The antibody Fv in this study covers a largely helical surface on a winged helix-turn-helix domain-containing protein from Bacteroidaceae. Its light chain lies along the target's N-terminal helix and nearby loops, while its heavy chain spans a later helix and a lysine-rich loop. All structures and outcomes here come from a structural model and, though plausible, have not been verified by experiment.

Target: MTLHEAMIEVLKEKKSPMTTKEIAEQLNQNKLYEKKDKSPIKASQIQIRAYNYKHLFVMEGNNISLKSN

Starting design: VH: QVQLQQPGSELVRPGASVKLSCKASGYILISPEVHWVKQRPGQGLEWIGNIETNDNKINYNEKFKRKATLTVDTSSNTAYMELSSLTSEDSAVYFCTVSDNFYWGQGTSVTVSS VL: DVVMTQTPLSLPVSLGDQASISCRSSQSLYNSLPKLFLHWYLQKPGQSPKLLIYKVSTRYSGVPDRFSGSGSGTDFTLKISRVEAEDLGVYFCSQALNGRATFGGGTKLEIK

The predicted pose of the binder on its target:
Amino acid sequence: MTLHEAMIEVLKEKKSPMTTKEIAEQLNQNKLYEKKDKSPIKASQIQIRAYNYKHLFVMEGNNISLKSN
Amino acid sequence: QVQLQQPGSELVRPGASVKLSCKASGYILISPEVHWVKQRPGQGLEWIGNIETNDNKINYNEKFKRKATLTVDTSSNTAYMELSSLTSEDSAVYFCTVSDNFYWGQGTSVTVSS
Amino acid sequence: DVVMTQTPLSLPVSLGDQASISCRSSQSLYNSLPKLFLHWYLQKPGQSPKLLIYKVSTRYSGVPDRFSGSGSGTDFTLKISRVEAEDLGVYFCSQALNGRATFGGGTKLEIK
């Protein structure tokens, strides 16, 4: 599972926008995505991934939601 | 606007190695997922692998596991693929893509010639 | 890995015809994600693939509305309502579930 796939799963379960920090905390808890070195996922990594995948995510400040089709 | 810049062509000798570059603009390679794709003349598209540089995860198509080495240089915002032990079977166009194949480079035509 | 089977391999048409291209996946994509990574491309000779449709049915910027995508589960379709000369070339579908991309074999849209 990729980081953006795991982000989508968390946002689908929540059914509402989440902050970058909230998404990182949820992923560090549920382990849907893990770094190779097992270090914690940071809010900045969530922000960059959402920026790079604008066809999947909407960013409003630190809040991320799924882009509706 | 995302742009992926690749050199147009590389001429290399059999048995040598070549390192292909993919320079990104409008896309942040600090936490990327970069794919590389092979296309032989008149053939379909073959996925080589991807790299997630933030966590150093590299996924290869098994066919290319001993052929390709993927890296990223975040300071230059450039992804690389090194192809080793080149043969005529490696003569192809090689594309980089990002955002799960949403954005494509123009491709580098590699010719392996004795 | 997910195998993408694309039919037909060649599709001869007259200008103005409707064209339909099928892409089938070897497994149902993960329930939460299947539509997000199913894309269609047109590749013209000497060029890179150009994105036409993403997320099964969303047209990319600048793509004419004569192109439409549909499908679910394992079966996906690209339709061209009235083929124009600029539409000729090779069409590919793709998926990228779990970051592992696979491509259909291609469909050459060509004049009869």

Numbering is sequential along each chain. Each step edits the parent, the best design so far, and is compared with it.

## Step 1: heavy-chain N54L

Heavy-chain N54, in CDR-H2, only grazes target Q45. Replacing it with leucine is predicted to strengthen binding, and the variant becomes the parent. L54 packs against Q45, and light-chain F37 gains contact with target L56. The nonpolar side chain probably covers the glutamine's methylene groups better than an amide does.

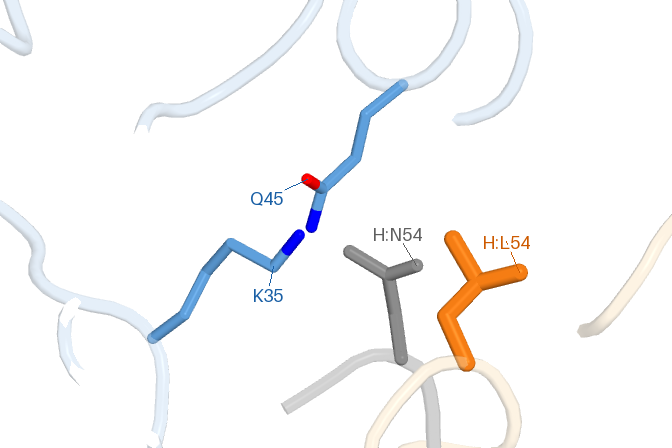
Heavy-chain N54L near target K35 and Q45, with the old side chain gray, the new one orange and target residues blue. Throughout, dashed lines are the polar contacts of just the one model drawn; the text counts only contacts that most of the models share.

## Step 2: heavy-chain D55N, light-chain L36F/K55R/G99V

Heavy-chain D55 skims target Y33, K35 and K36. Light-chain L36 rests on target I8 and L56, K55 hydrogen-bonds to the target's H55 backbone and N69, and G99 grazes T2 and E5. With all four edited, predicted affinity is much lower, and the parent stays.

N55 hydrogen-bonds to target Y33, F36 keeps the leucine's partners, R55 trades N69 for K67, and V99 meets T2. These contacts do not explain the loss, and no single edit can be blamed.

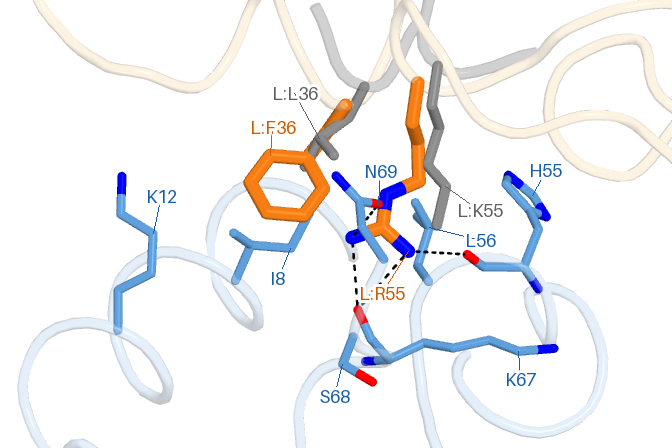
Light-chain K55R and L36F with target I8, H55, L56, K67 and N69.

## Step 3: light-chain N98G

Light-chain N98, in CDR-L3, hydrogen-bonds through its backbone to target E5. Glycine performs about equally in silico and is not kept. The bond survives, as it needs no side chain, although light-chain K55 loses its bond to target N69.

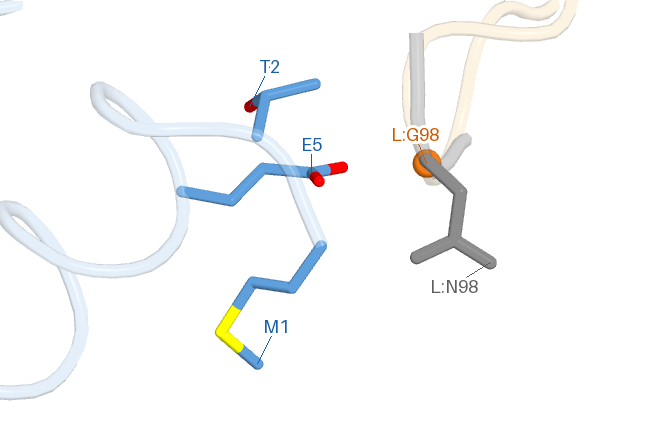
Light-chain N98G beside target M1, T2 and E5.

## Step 4: heavy-chain D100R

Heavy-chain D100, in CDR-H3, hydrogen-bonds to target H4 and lies against H4 and Y53. Arginine is strongly disfavored by the calculation and is dropped. The model finds no reliable placement for the complex. A long, positive side chain may fit poorly among the target's histidine and tyrosine rings.

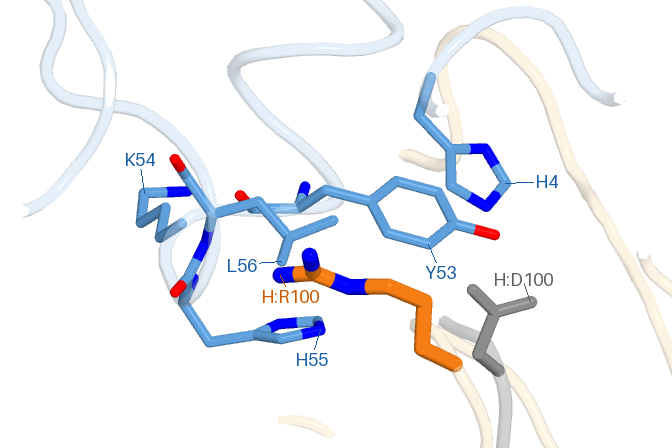
Heavy-chain D100R overlaid on the parent's pose, near target H4, Y53 and H55.

## Step 5: heavy-chain F102N

Heavy-chain F102 sits against target H55. The asparagine variant underperforms in silico, so phenylalanine stays. N102 still touches H55 and adds a hydrogen bond to it, but a small amide apparently cannot replace the broad face of an aromatic ring.

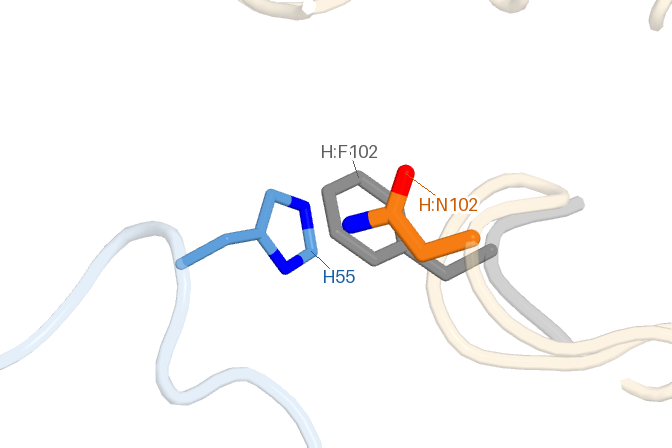
Heavy-chain F102N next to target H55.

## Step 6: heavy-chain K57L, light-chain G99R

Heavy-chain K57 hydrogen-bonds to the backbone of target E34, and light-chain G99 is at the margin of target T2 and E5. The pair of edits is predicted to weaken binding sharply and is discarded.

Neither new side chain makes more than glancing contact. The E34 bond disappears, as do the contacts of heavy-chain D100 with target Y53 and light-chain K55 with target N69. Either edit could be responsible.

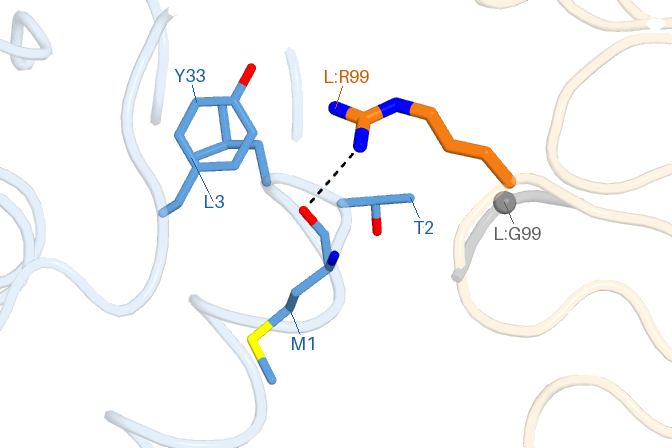
Light-chain G99R near target M1, T2, L3 and Y33.

## Step 7: heavy-chain L54Y/K57W

Heavy-chain L54 leans on target Q45, while K57 bonds to the target's E34 backbone. Two aromatics in their place leave predicted affinity essentially unchanged, and the parent stands.

Y54 still covers Q45, W57 keeps the E34 bond and lies along target K35 and K36, and heavy-chain D55 gains bonds to K36 and Q45. This edge seems to accommodate large rings without rewarding them.

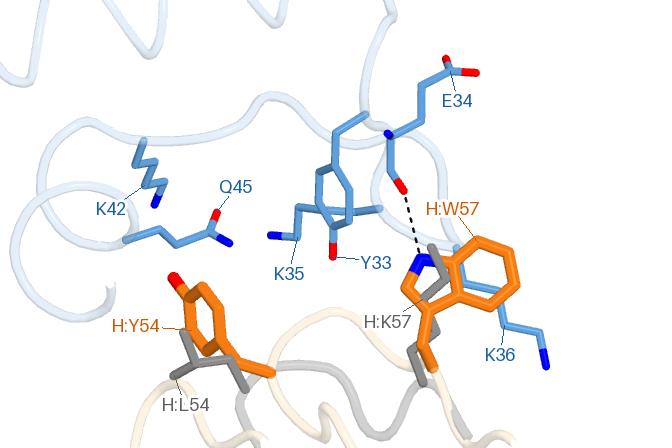
Heavy-chain K57W and L54Y with target E34, K35, K36 and Q45.

## Step 8: heavy-chain E52D

Heavy-chain E52 forms a salt bridge with target R49. The calculation is about indifferent to aspartate, and glutamate is retained. D52 makes the same bridge, suggesting that charge matters more here than reach.

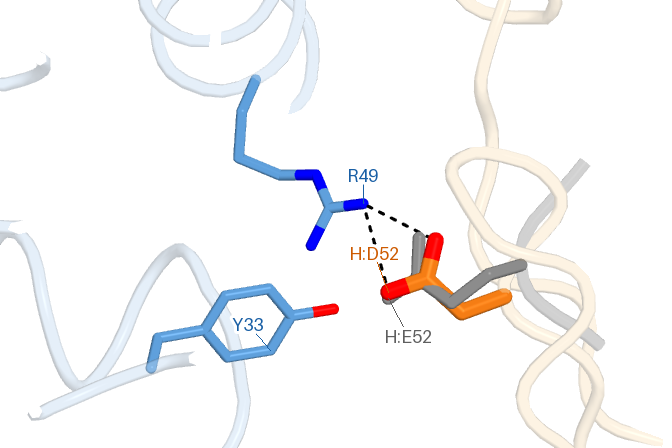
Heavy-chain E52D beside target Y33 and R49.

## Step 9: heavy-chain D55E

Heavy-chain D55 has only faint contact with target Y33, K35 and K36. Lengthening it to glutamate makes predicted affinity far lower, and the edit is rejected.

E55 hydrogen-bonds to Y33 and packs against Y33 and K35. However, heavy-chain K57 loses target E34, heavy-chain D100 loses Y53, and light-chain L36 loses L56. The local gain may shift the wider interface; N55 made the same contacts in step 2, also in a disfavored variant.

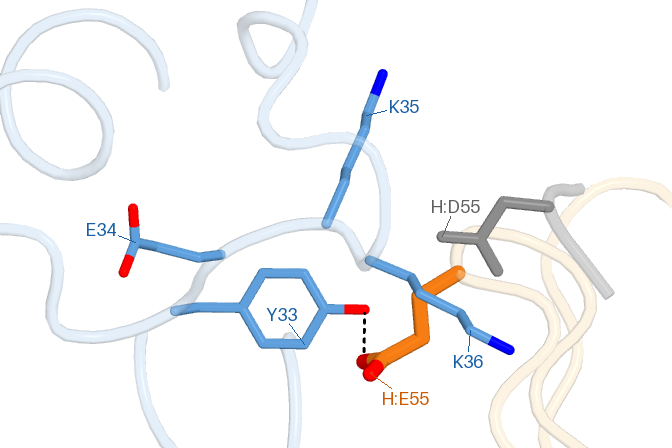
Heavy-chain D55E among target Y33, E34, K35 and K36.

## Step 10: heavy-chain L29H/N56K/S99Q, light-chain F37K

Heavy-chain L29 touches target N52, S99 bonds to the N52 backbone, and N56 brushes K36. Light-chain F37 covers target H4, E5 and L56. The combined variant badly underperforms in silico and is set aside.

No dependable pose emerges. Losing hydrophobic packing or placing lysine near the target's lysine-rich loop could contribute, but the edits cannot be separated.

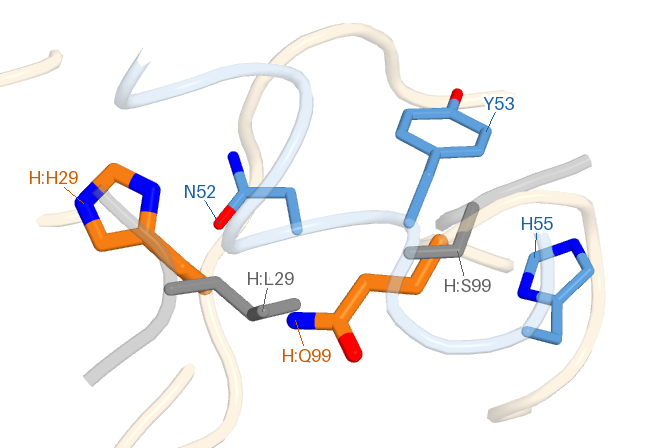
Heavy-chain S99Q and L29H overlaid on the parent's pose, near target N52, Y53 and H55.

## Step 11: heavy-chain I28F/S31N

In CDR-H1, heavy-chain I28 hydrogen-bonds through its backbone to target Y51, and S31 just reaches target N52. Editing both is favored by the calculation, giving a new parent.

F28 only skims N52, but N31 packs against target I48 and R49 and hydrogen-bonds to R49 and the backbones of Q45 and R49. Heavy-chain K57 loses its E34 bond, which thus appears dispensable. The new network is a plausible source of the gain, though the edits arrive together.

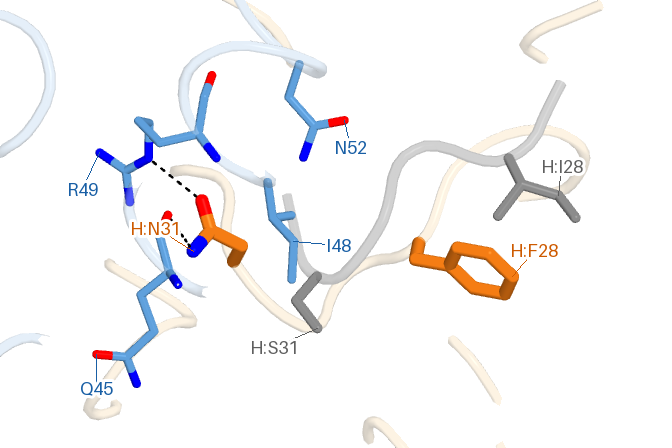
Heavy-chain S31N and I28F with target Q45, I48, R49 and N52.

## Step 12: heavy-chain N31S

Heavy-chain N31 engages target Q45, I48 and R49. Restoring serine, with F28 still present, is predicted to weaken binding greatly, so N31 stays.

S31 keeps only the I48 contact and its own backbone bond to R49, and heavy-chain D100 loses target H55. In this parent, the asparagine seems necessary to sustain the network.

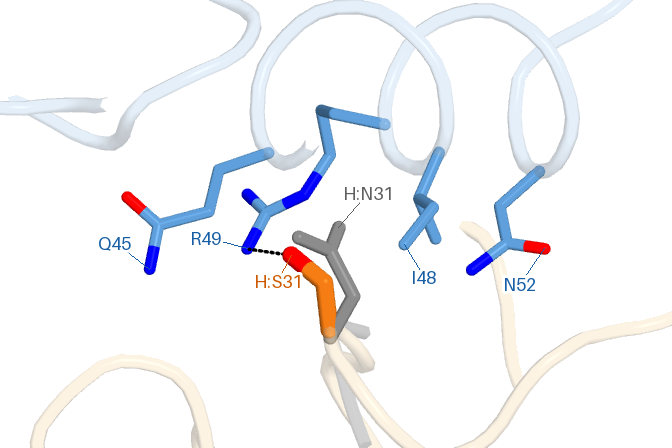
Heavy-chain N31S beside target Q45, I48, R49 and N52.

## Step 13: heavy-chain E52D, light-chain N98G

Heavy-chain E52 pairs with target R49, and light-chain N98 bonds to target E5 and the M1 backbone. Together the edits leave predicted affinity about level, as each did alone, and neither is adopted.

D52 holds the salt bridge and adds a bond to target Y33, while G98 keeps E5 but gives up M1. The main interactions evidently survive shortening.

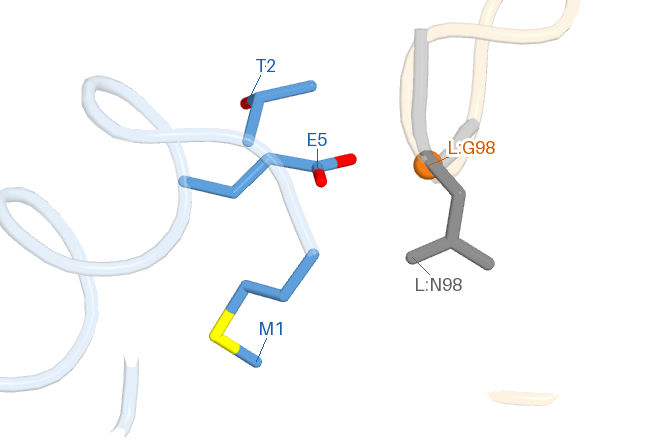
Light-chain N98G near target M1, T2 and E5.

## Step 14: heavy-chain N31S/P32T/S99A, light-chain L97F

Heavy-chain N31 holds target Q45, I48 and R49, P32 grazes R49, N52 and Y53, and S99 bonds to the N52 backbone. Light-chain L97 scarcely reaches target E5. The variant outperforms the parent in silico, and all four edits are carried forward.

S31 now bonds to Q45, R49 and N52, unlike the serine of step 12. T32 remains peripheral, A99 packs against target Y53, F97 against E5, and heavy-chain F28 settles onto Y51. Replacing proline may let CDR-H1 seat differently, but no edit's contribution is isolated.

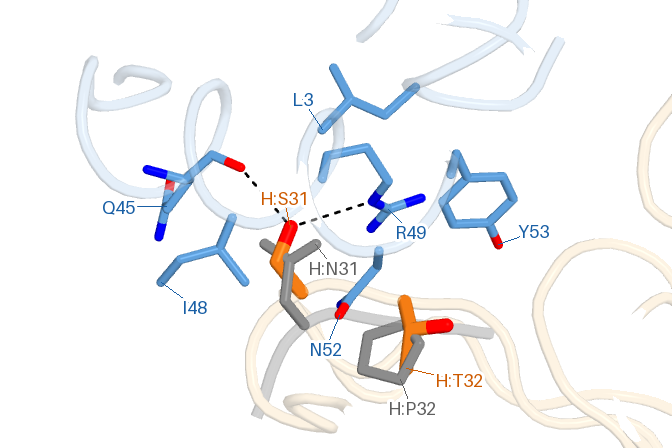
Heavy-chain N31S and P32T with target Q45, I48, R49, N52 and Y53.

## Step 15: heavy-chain S31N/D100S

Heavy-chain S31 contacts target Q45, I48, R49 and N52, while D100 bonds to and rests on target H4. The calculation shows no clear preference, and the parent is kept.

N31 preserves the serine's hydrogen bonds and adds packing against R49, and S100 still bonds to H4. Unless the effects cancel, either residue serves at 31 in this background, and 100 need not be charged.

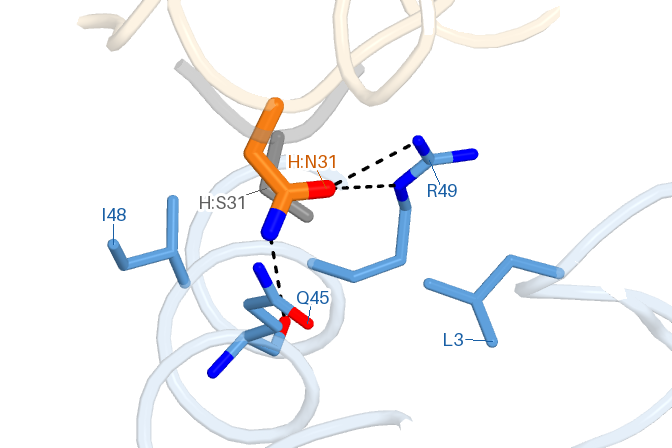
Heavy-chain S31N near target L3, Q45, I48 and R49.

## Step 16: heavy-chain Y27W/I30V/E33G/E52K

Heavy-chain Y27 lies on target N52 and I30 on I48. Heavy-chain E33 touches target T2 and bonds through its backbone to Y53, and E52 pairs with R49. Changing all four is heavily disfavored by the calculation, and the parent remains.

The complex cannot be placed with confidence. Repulsion between K52 and target R49 is a likely contributor, though the other edits may share the blame.

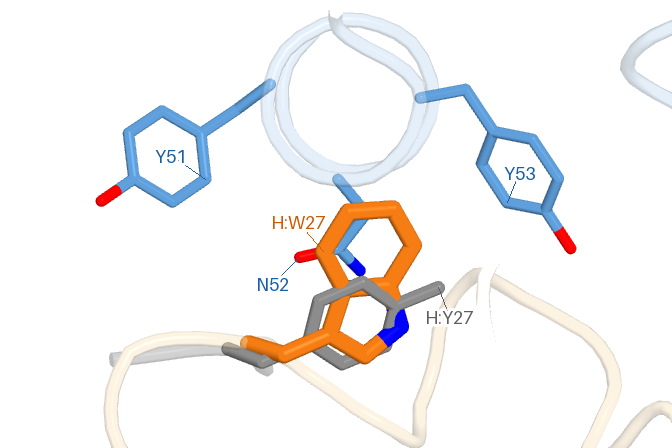
Heavy-chain Y27W overlaid on the parent's pose, near target Y51, N52 and Y53.

## Step 17: heavy-chain F28I, light-chain G99S

Heavy-chain F28 rests on target Y51 and bonds through its backbone to N52, while light-chain G99 skims target T2 and E5. Predicted affinity hardly moves, and the edits are not kept.

I28 retains both interactions and also reaches target I48, and S99 stays marginal. Either hydrophobic side chain appears adequate at heavy-chain 28.

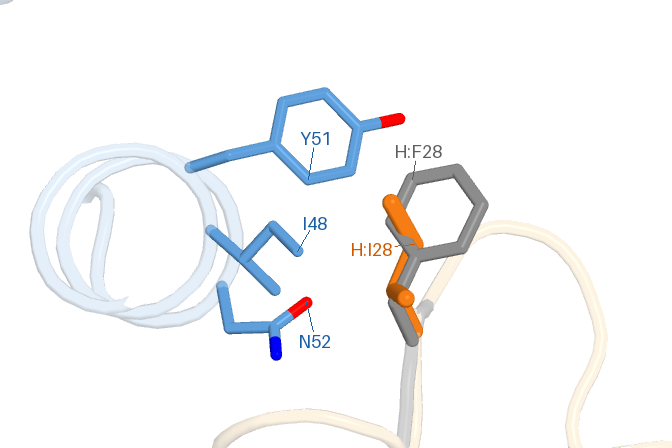
Heavy-chain F28I beside target I48, Y51 and N52.

## What the target favors

The best design is that of step 14, carrying heavy-chain I28F/P32T/N54L/S99A and light-chain L97F. Its interface is confidently modelled, and its predicted affinity is far higher than that of the starting design.

Final design: VH: QVQLQQPGSELVRPGASVKLSCKASGYFLISTEVHWVKQRPGQGLEWIGNIETLDNKINYNEKFKRKATLTVDTSSNTAYMELSSLTSEDSAVYFCTVADNFYWGQGTSVTVSS VL: DVVMTQTPLSLPVSLGDQASISCRSSQSLYNSLPKLFLHWYLQKPGQSPKLLIYKVSTRYSGVPDRFSGSGSGTDFTLKISRVEAEDLGVYFCSQAFNGRATFGGGTKLEIK

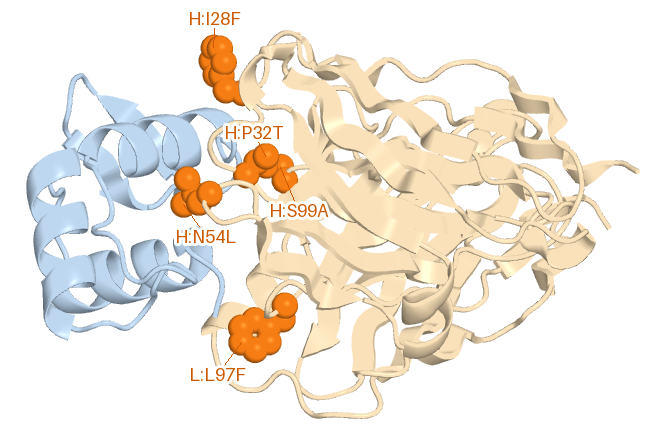
The final complex, with the target pale blue, the binder pale orange and side chains that differ from the start as orange spheres.

The predictions favor a CDR-H1 fitted closely to the target helix from Q45 to N52. Hydrophobic heavy-chain residues at 28 and 30 cover Y51 and I48, while a small polar residue at 31 supplies hydrogen bonds. Asparagine forms that network in both backgrounds tested, whereas serine depends on the rest of the design. Elsewhere in the heavy chain, the model prefers an acid at 52 for target R49, leucine over asparagine at 54 for Q45, aspartate at 55, a short hydrogen-bonding residue at 100 for H4, and phenylalanine over asparagine at 102 for H55.

In the favored design, light-chain L33, L36, F37 and F97 form a hydrophobic cover over target H4, E5 and I8, although none was tested alone. Light-chain 98 appears to need only its backbone.

The clearest edits to avoid, by these predictions, are arginine at heavy-chain 100 and glutamate at heavy-chain 55. Lysine at heavy-chain 52 or light-chain 37, and valine or arginine at light-chain 99, are also suspect, but appear only alongside other edits.